The starting design is an 83-residue minibinder that lays two helices and a loop against the β-strands of its target, the uncharacterized protein AF_1052 from Archaeoglobus fulgidus.

Target sequence: HSYTSVSGNLNEKVETDIEIIFVKVTGDATKVNVYFWVKNTGSTRLDADLVRMSDIFFTSSTTYLHFTGSDTGVTFTIENGDGDEYWERGETLKVAVENIDANQMPQDEYLLTFVLYNGVRANDYFSW

Starting binder sequence: MIRYVNIRIKPLEPDYRSLLEDIAEFAAFQFSKYLEEKDIEVGEDEAFVNLIVDSDDEEDLNLLKRKAKKQVRDLAEMEIELR

A model of the two together, with the target as the first chain:
Amino acid sequence: HSYTSVSGNLNEKVETDIEIIFVKVTGDATKVNVYFWVKNTGSTRLDADLVRMSDIFFTSSTTYLHFTGSDTGVTFTIENGDGDEYWERGETLKVAVENIDANQMPQDEYLLTFVLYNGVRANDYFSW
Amino acid sequence: MIRYVNIRIKPLEPDYRSLLEDIAEFAAFQFSKYLEEKDIEVGEDEAFVNLIVDSDDEEDLNLLKRKAKKQVRDLAEMEIELR
Repeated sequence: HSYTSVSGNLNEKVETDIEIIFVKVTGDATKVNVYFWVKNTGSTRLDADLVRMSDIFFTSSTTYLHFTGSDTGVTFTIENGDGDEYWERGETLKVAVENIDANQMPQDEYLLTFVLYNGVRANDYFSW
Repeated sequence: MIRYVNIRIKPLEPDYRSLLEDIAEFAAFQFSKYLEEKDIEVGEDEAFVNLIVDSDDEEDLNLLKRKAKKQVRDLAEMEIELR
């Protein structure tokens, strides 16, 4: 099984492709919410529990923020799925990072980096 | 000075219909520093965003318009009329 497991993990990463298709920011003087949608453009279906362990980074010239699925306010939802535990090709993952303290996230131009548990990443820019 | 921003949003593919409301909210938020009133109507195949903004800075309003259109260009057609 270790050979199969290692081989499967290498094939998963090579066949994984994702794209951030949209970023929405809302907020006020006290709270910031960042929502983004990621499309599975690869050929691999991804275990939703593992996807929830992915990393989210917002970086600017002055600011570095890091979130994971275990942080309060961070949710992952597979949209247009059939309710199973997989994020499949063509399906869109909605990621919400809500209730960020506005003092920790000044208005600026940010790079959003989303890093899947298997190391595959996608980037997009947004303004706050 | 009071200006009107009228936005029509139409998804490029049927799969992006589910994003119409979020795209409309994004579009309205782009004008938030000048925003006085907003009205968002989301239909099955298109959305309308009608904003009242207070700004004398025509150049900045046009910049916000271009930035909004650029960010959604792969998801939706966004027509923005500034009156």

Every structure and binding effect described here comes from computed models of the complex, and none has been measured.

On the binder's first helix, L19 rests against target W37, I23 against target F22, and F26 against target F22 and K24, while F29 covers target V25, T26 and W128. Binder D22 and E25 both form salt bridges with target K24. On the second helix, Q71 hydrogen-bonds to the backbone of target V23, and V72 meets target F22. In the following loop, L75 lies against target I21 and F22. Each variant is compared with the reference, the best design so far, which at first is this one.

V72E is predicted to weaken binding greatly. The valine on the second helix sits against the ring of target F22, whereas the glutamate variant cannot be placed on the target with confidence. A likely reason is the cost of stripping water from a carboxylate and setting it against a nonpolar surface. Valine stays.

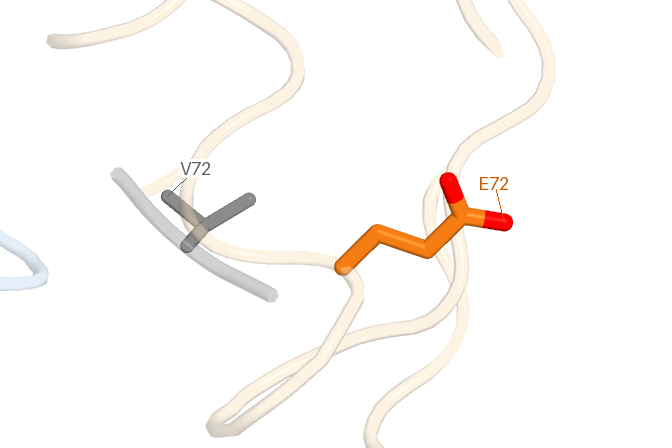
Binder V72E, with the old binder overlaid on the new pose, the old side chain in gray and the new in orange; target residues, blue in close-ups, are too distant to be drawn here. The close-ups each come from a single predicted structure, whose polar contacts are dashed; some don't hold up in repeat predictions, and the text doesn't count them.

F29Q appears to leave predicted binding about the same. The phenylalanine's packing against target V25, T26 and W128 gives way to a hydrogen bond from glutamine to the V25 backbone, and binder Q71 loses its bond to target V23. The new polar contact may offset these losses, but it brings no clear gain, and the reference keeps F29.

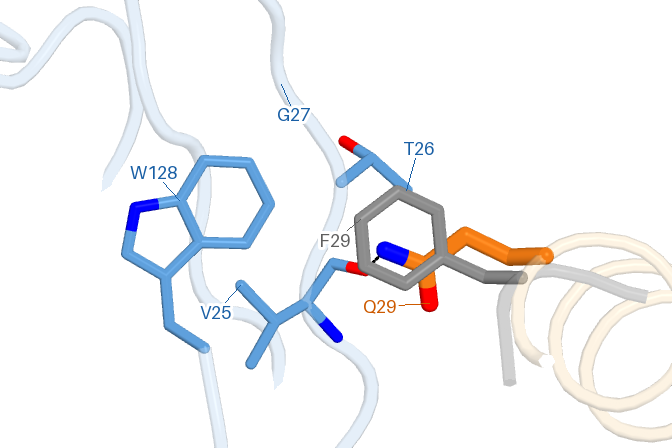
Binder F29Q beside target V25, T26, G27 and W128.

With D22H in place, the binder is expected to bind less well. The aspartate on the first helix pairs with target K24 and fits against both K24 and W37. With histidine, the model finds no reliable pose. Histidine is bulkier and mostly neutral, so loss of the salt bridge and a poorer fit are both plausible causes.

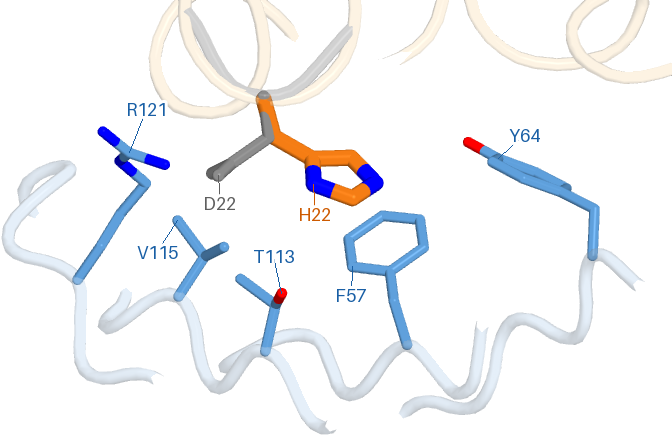
Binder D22H, with the old binder overlaid on the new pose, and target F57, Y64, T113, V115 and R121.

D22Q sharply weakens predicted binding. Glutamine can form hydrogen bonds, but it is longer than aspartate and has no charge to offer target K24. The modelled arrangement is again uncertain, so the effects of length and charge cannot be separated.

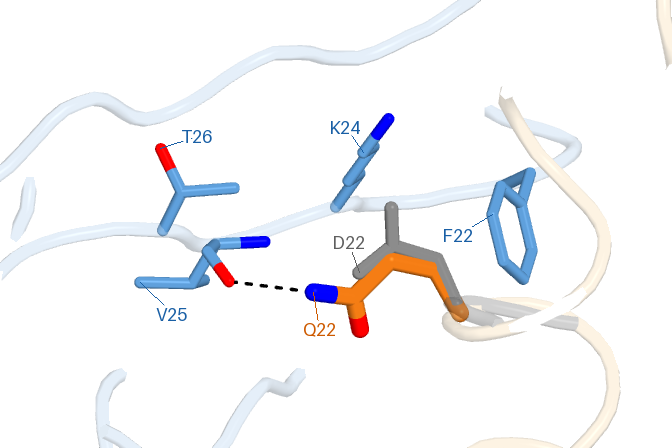
Binder D22Q, with the old binder overlaid on the new pose, and target F22, K24, V25 and T26.

D22E appears to impair modelled binding severely. Glutamate keeps the negative charge and adds only a methylene group, yet it too yields no trustworthy pose. Charge alone is therefore not enough. Taken together, the substitutions here suggest that aspartate's short reach suits the space beside target K24 and W37, and D22 is retained.

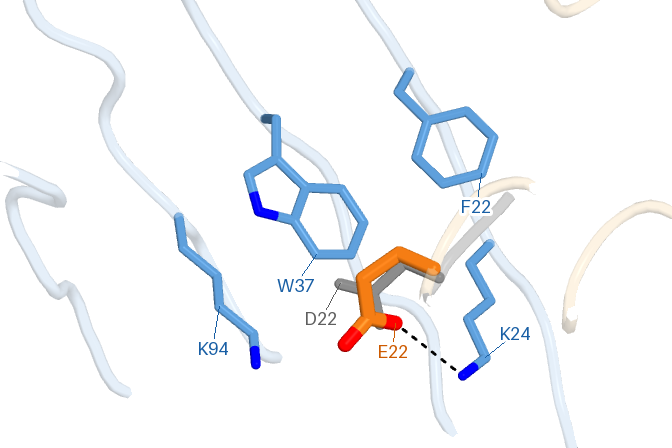
Binder D22E with target F22, K24, W37 and K94.

With I23W, the binder is predicted to bind far worse. Isoleucine contacts target F22, which binder F26, V72 and L75 also surround. The tryptophan variant has no dependable placement, perhaps because this crowded spot cannot accommodate an indole ring.

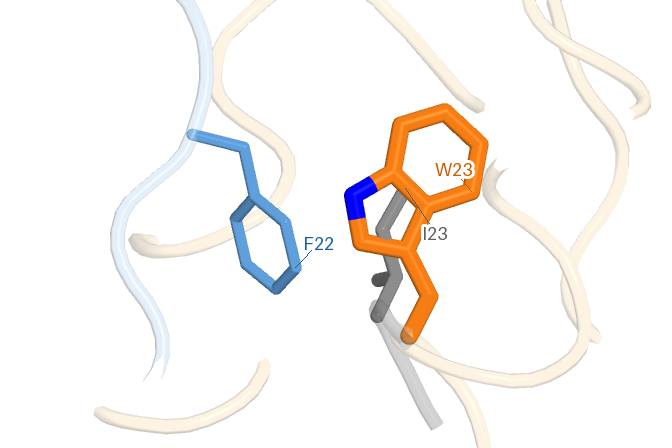
Binder I23W next to target F22.

F29W greatly weakens computed binding. Phenylalanine lies across target V25, T26 and W128, but with tryptophan the pose is too uncertain to assign new contacts. The larger ring system may fit this patch poorly, a reminder that one aromatic residue cannot always replace another. The starting design remains the reference.

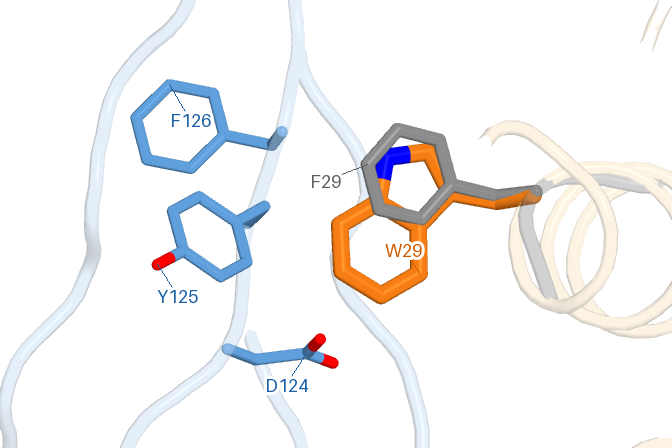
Binder F29W, with the old binder overlaid on the new pose, and target D124, Y125 and F126.

S18F appears to improve predicted binding by a wide margin. Serine, on the first helix, only grazes target N80. Phenylalanine reaches target W37, E79 and T92 and packs against them. The gain probably comes from covering surface that the small serine leaves open, next to the existing contacts of binder L19 and D22 with W37. This variant becomes the reference.

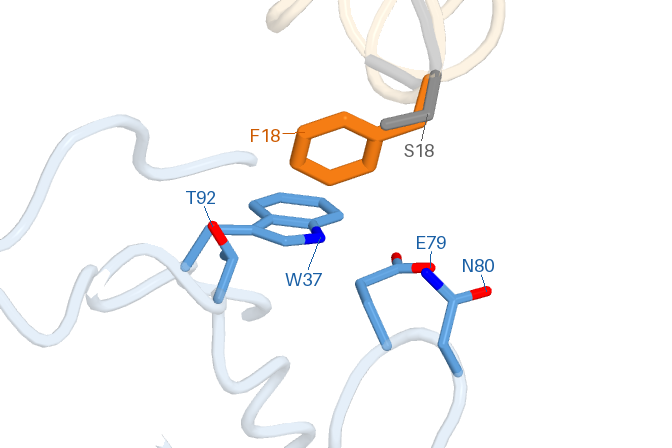
Binder S18F among target W37, E79, N80 and T92.

With F18Y in place, the binder is expected to bind much more weakly. Tyrosine keeps the contact with target T92 and adds a hydrogen bond to it, but no longer lies against W37 or E79. Accommodating the hydroxyl may draw the ring away from those residues, and the new hydrogen bond apparently fails to repay the loss. F18 stays.

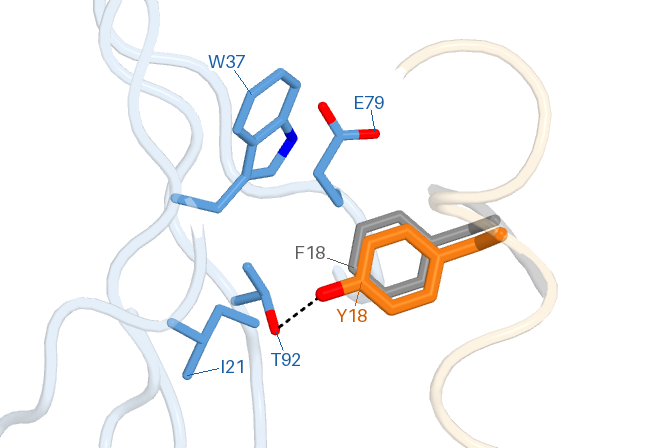
Binder F18Y with target I21, W37, E79 and T92.

I23A improves predicted binding. Alanine makes only glancing contact with target F22, where isoleucine packs directly, so the explanation probably lies elsewhere. Binder Y16 now meets target I21, while binder L75 loses its contact with that residue. Binder Q71 shifts its hydrogen bond from the backbone of target V23 to that of Y125 and also settles against target F126. A small side chain at position 23 may let the helices seat differently, which agrees with the poor result for tryptophan. The reference is now S18F/I23A.

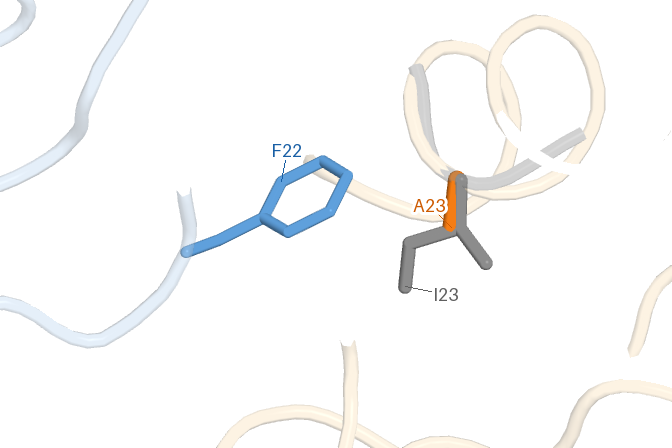
Binder I23A next to target F22.

F29Y appears to impair binding in the model. In this reference, phenylalanine covers target V25, T26, G27 and W128. Tyrosine stays against T26 and W128 and hydrogen-bonds to the G27 backbone, but gives up packing on V25 and G27. As at position 18, the added hydroxyl seems to cost more in fit than its bond returns, and the substitution is dropped.

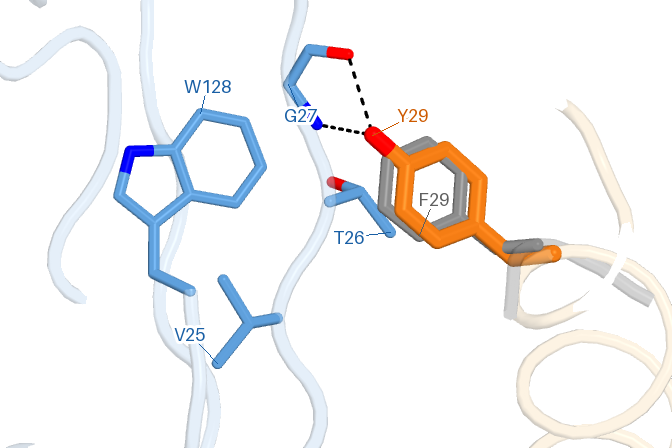
Binder F29Y beside target V25, T26, G27 and W128.

With D74S, the binder is predicted to bind slightly better. The aspartate in the binder's loop touches target I21 but also puts a negative charge close to target E19. Serine preserves the I21 contact and is neutral, so relief of that repulsion is a reasonable explanation for the small gain. The reference becomes S18F/I23A/D74S.

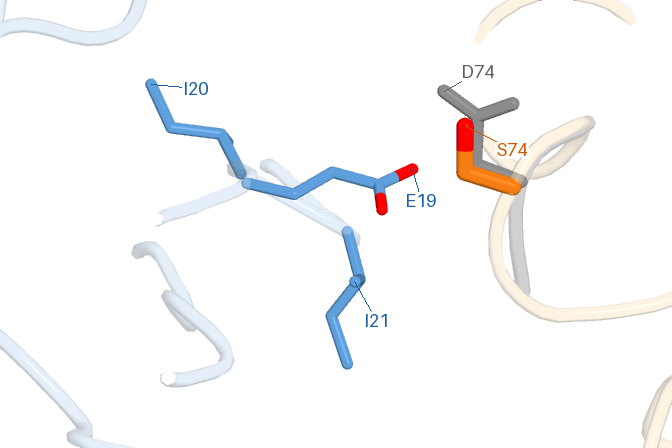
Binder D74S with target E19, I20 and I21.

F29Q, made on this newer reference, greatly weakens predicted binding. Glutamine again exchanges packing on target V25, T26 and W128 for a hydrogen bond to the V25 backbone, but now the changes spread further. Binder Y16 loses its hydrogen bond to target K39, and binder D22 and F26 stop packing against target K24. Binder L19 and L75 gain contact with target I21, and binder Q71 regains its bond to target V23, apparently without making up the difference. A substitution that is neutral in the starting design can thus be costly in another background, perhaps because the altered interface depends more on the phenyl ring. F29 is kept.

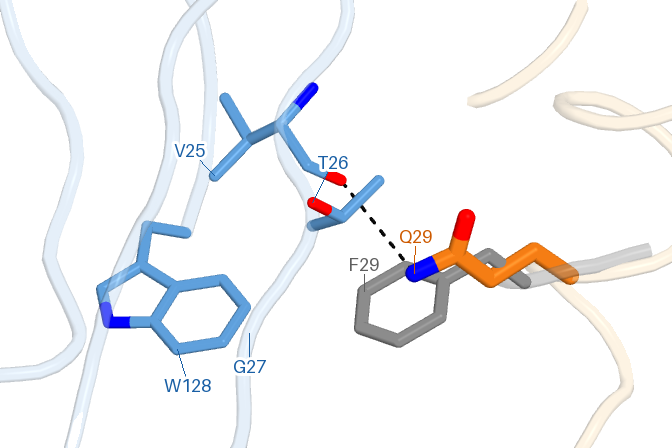
Binder F29Q with target V25, T26, G27 and W128.

L75I appears to improve computed binding to the target. In the reference, this loop leucine rests on target F22, whereas isoleucine reaches both I21 and F22. The side chains are isomers of similar hydrophobicity, so shape is the likely cause: branching nearer the backbone may place a carbon where it can meet I21. L75I joins the reference.

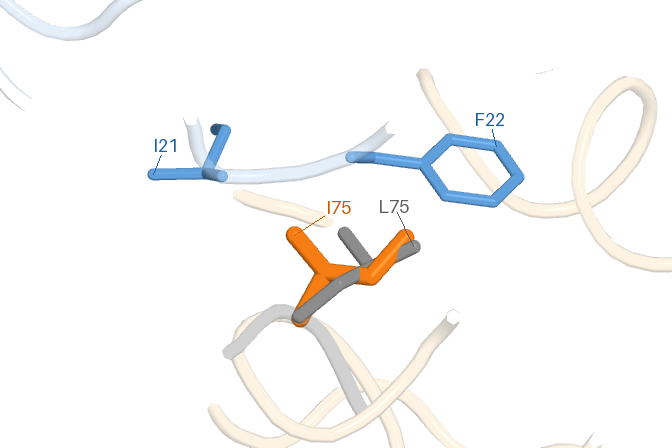
Binder L75I beside target I21 and F22.

With F18R in place, the binder is expected to bind about as well as the reference. Phenylalanine packs against target W37, E79 and T92. Arginine leaves W37, but forms a salt bridge with E79 and both touches and hydrogen-bonds to T92. Elsewhere, binder R73 loses its salt bridge to target D124. Gains and losses seem to balance, and the pairing with E79 may explain why arginine is tolerated where tyrosine is not. The reference retains F18.

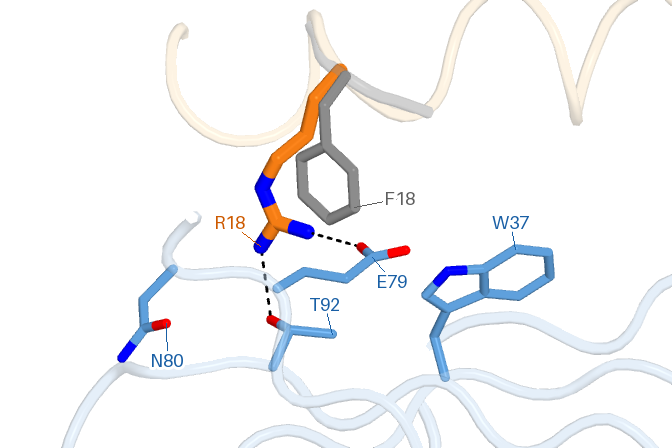
Binder F18R among target W37, E79, N80 and T92.

The best design in the series is S18F/I23A/D74S/L75I. It is predicted to bind far better than the starting design, and its interface is modelled with confidence.

Final binder sequence: MIRYVNIRIKPLEPDYRFLLEDAAEFAAFQFSKYLEEKDIEVGEDEAFVNLIVDSDDEEDLNLLKRKAKKQVRSIAEMEIELR

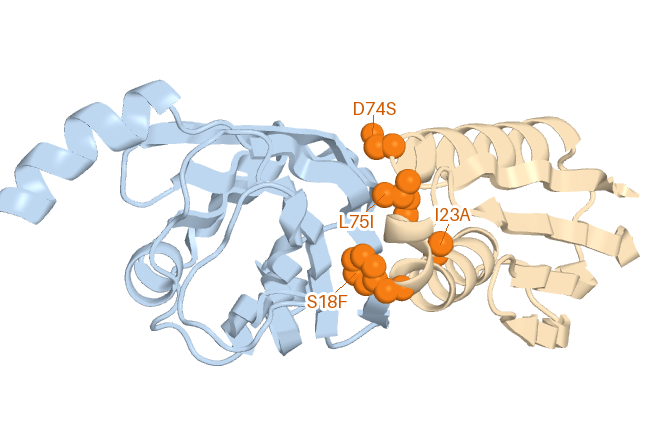
The whole final complex, with the target in pale blue, the binder in pale orange and the side chains that differ from the start as orange spheres.

Against this target, the predictions favor a well-fitted nonpolar cluster around target I21 and F22, supplied by binder Y16, F26, V72 and I75, with a small residue such as alanine at position 23. On the first helix they favor phenylalanine at position 18, over target W37, E79 and T92, although arginine does about as well there. They also favor phenylalanine at position 29, over target V25, T26, G27 and W128.

Among the polar positions, the models prefer aspartate at binder position 22, which joins E25 in pairing with target K24, and lean slightly toward neutral serine at position 74, near target E19. The second helix adds salt bridges from K67 to target E109 and from R73 to target D124, along with a hydrogen bond from Q71 to the target Y125 backbone, though no variant tests these positions directly. The changes the predictions discourage in the binder are a negative charge at 72, a bulky ring at 23, tyrosine at 18, tyrosine, tryptophan or glutamine at 29 in the improved designs or, for tryptophan, the starting one, and replacement of D22, even by glutamate.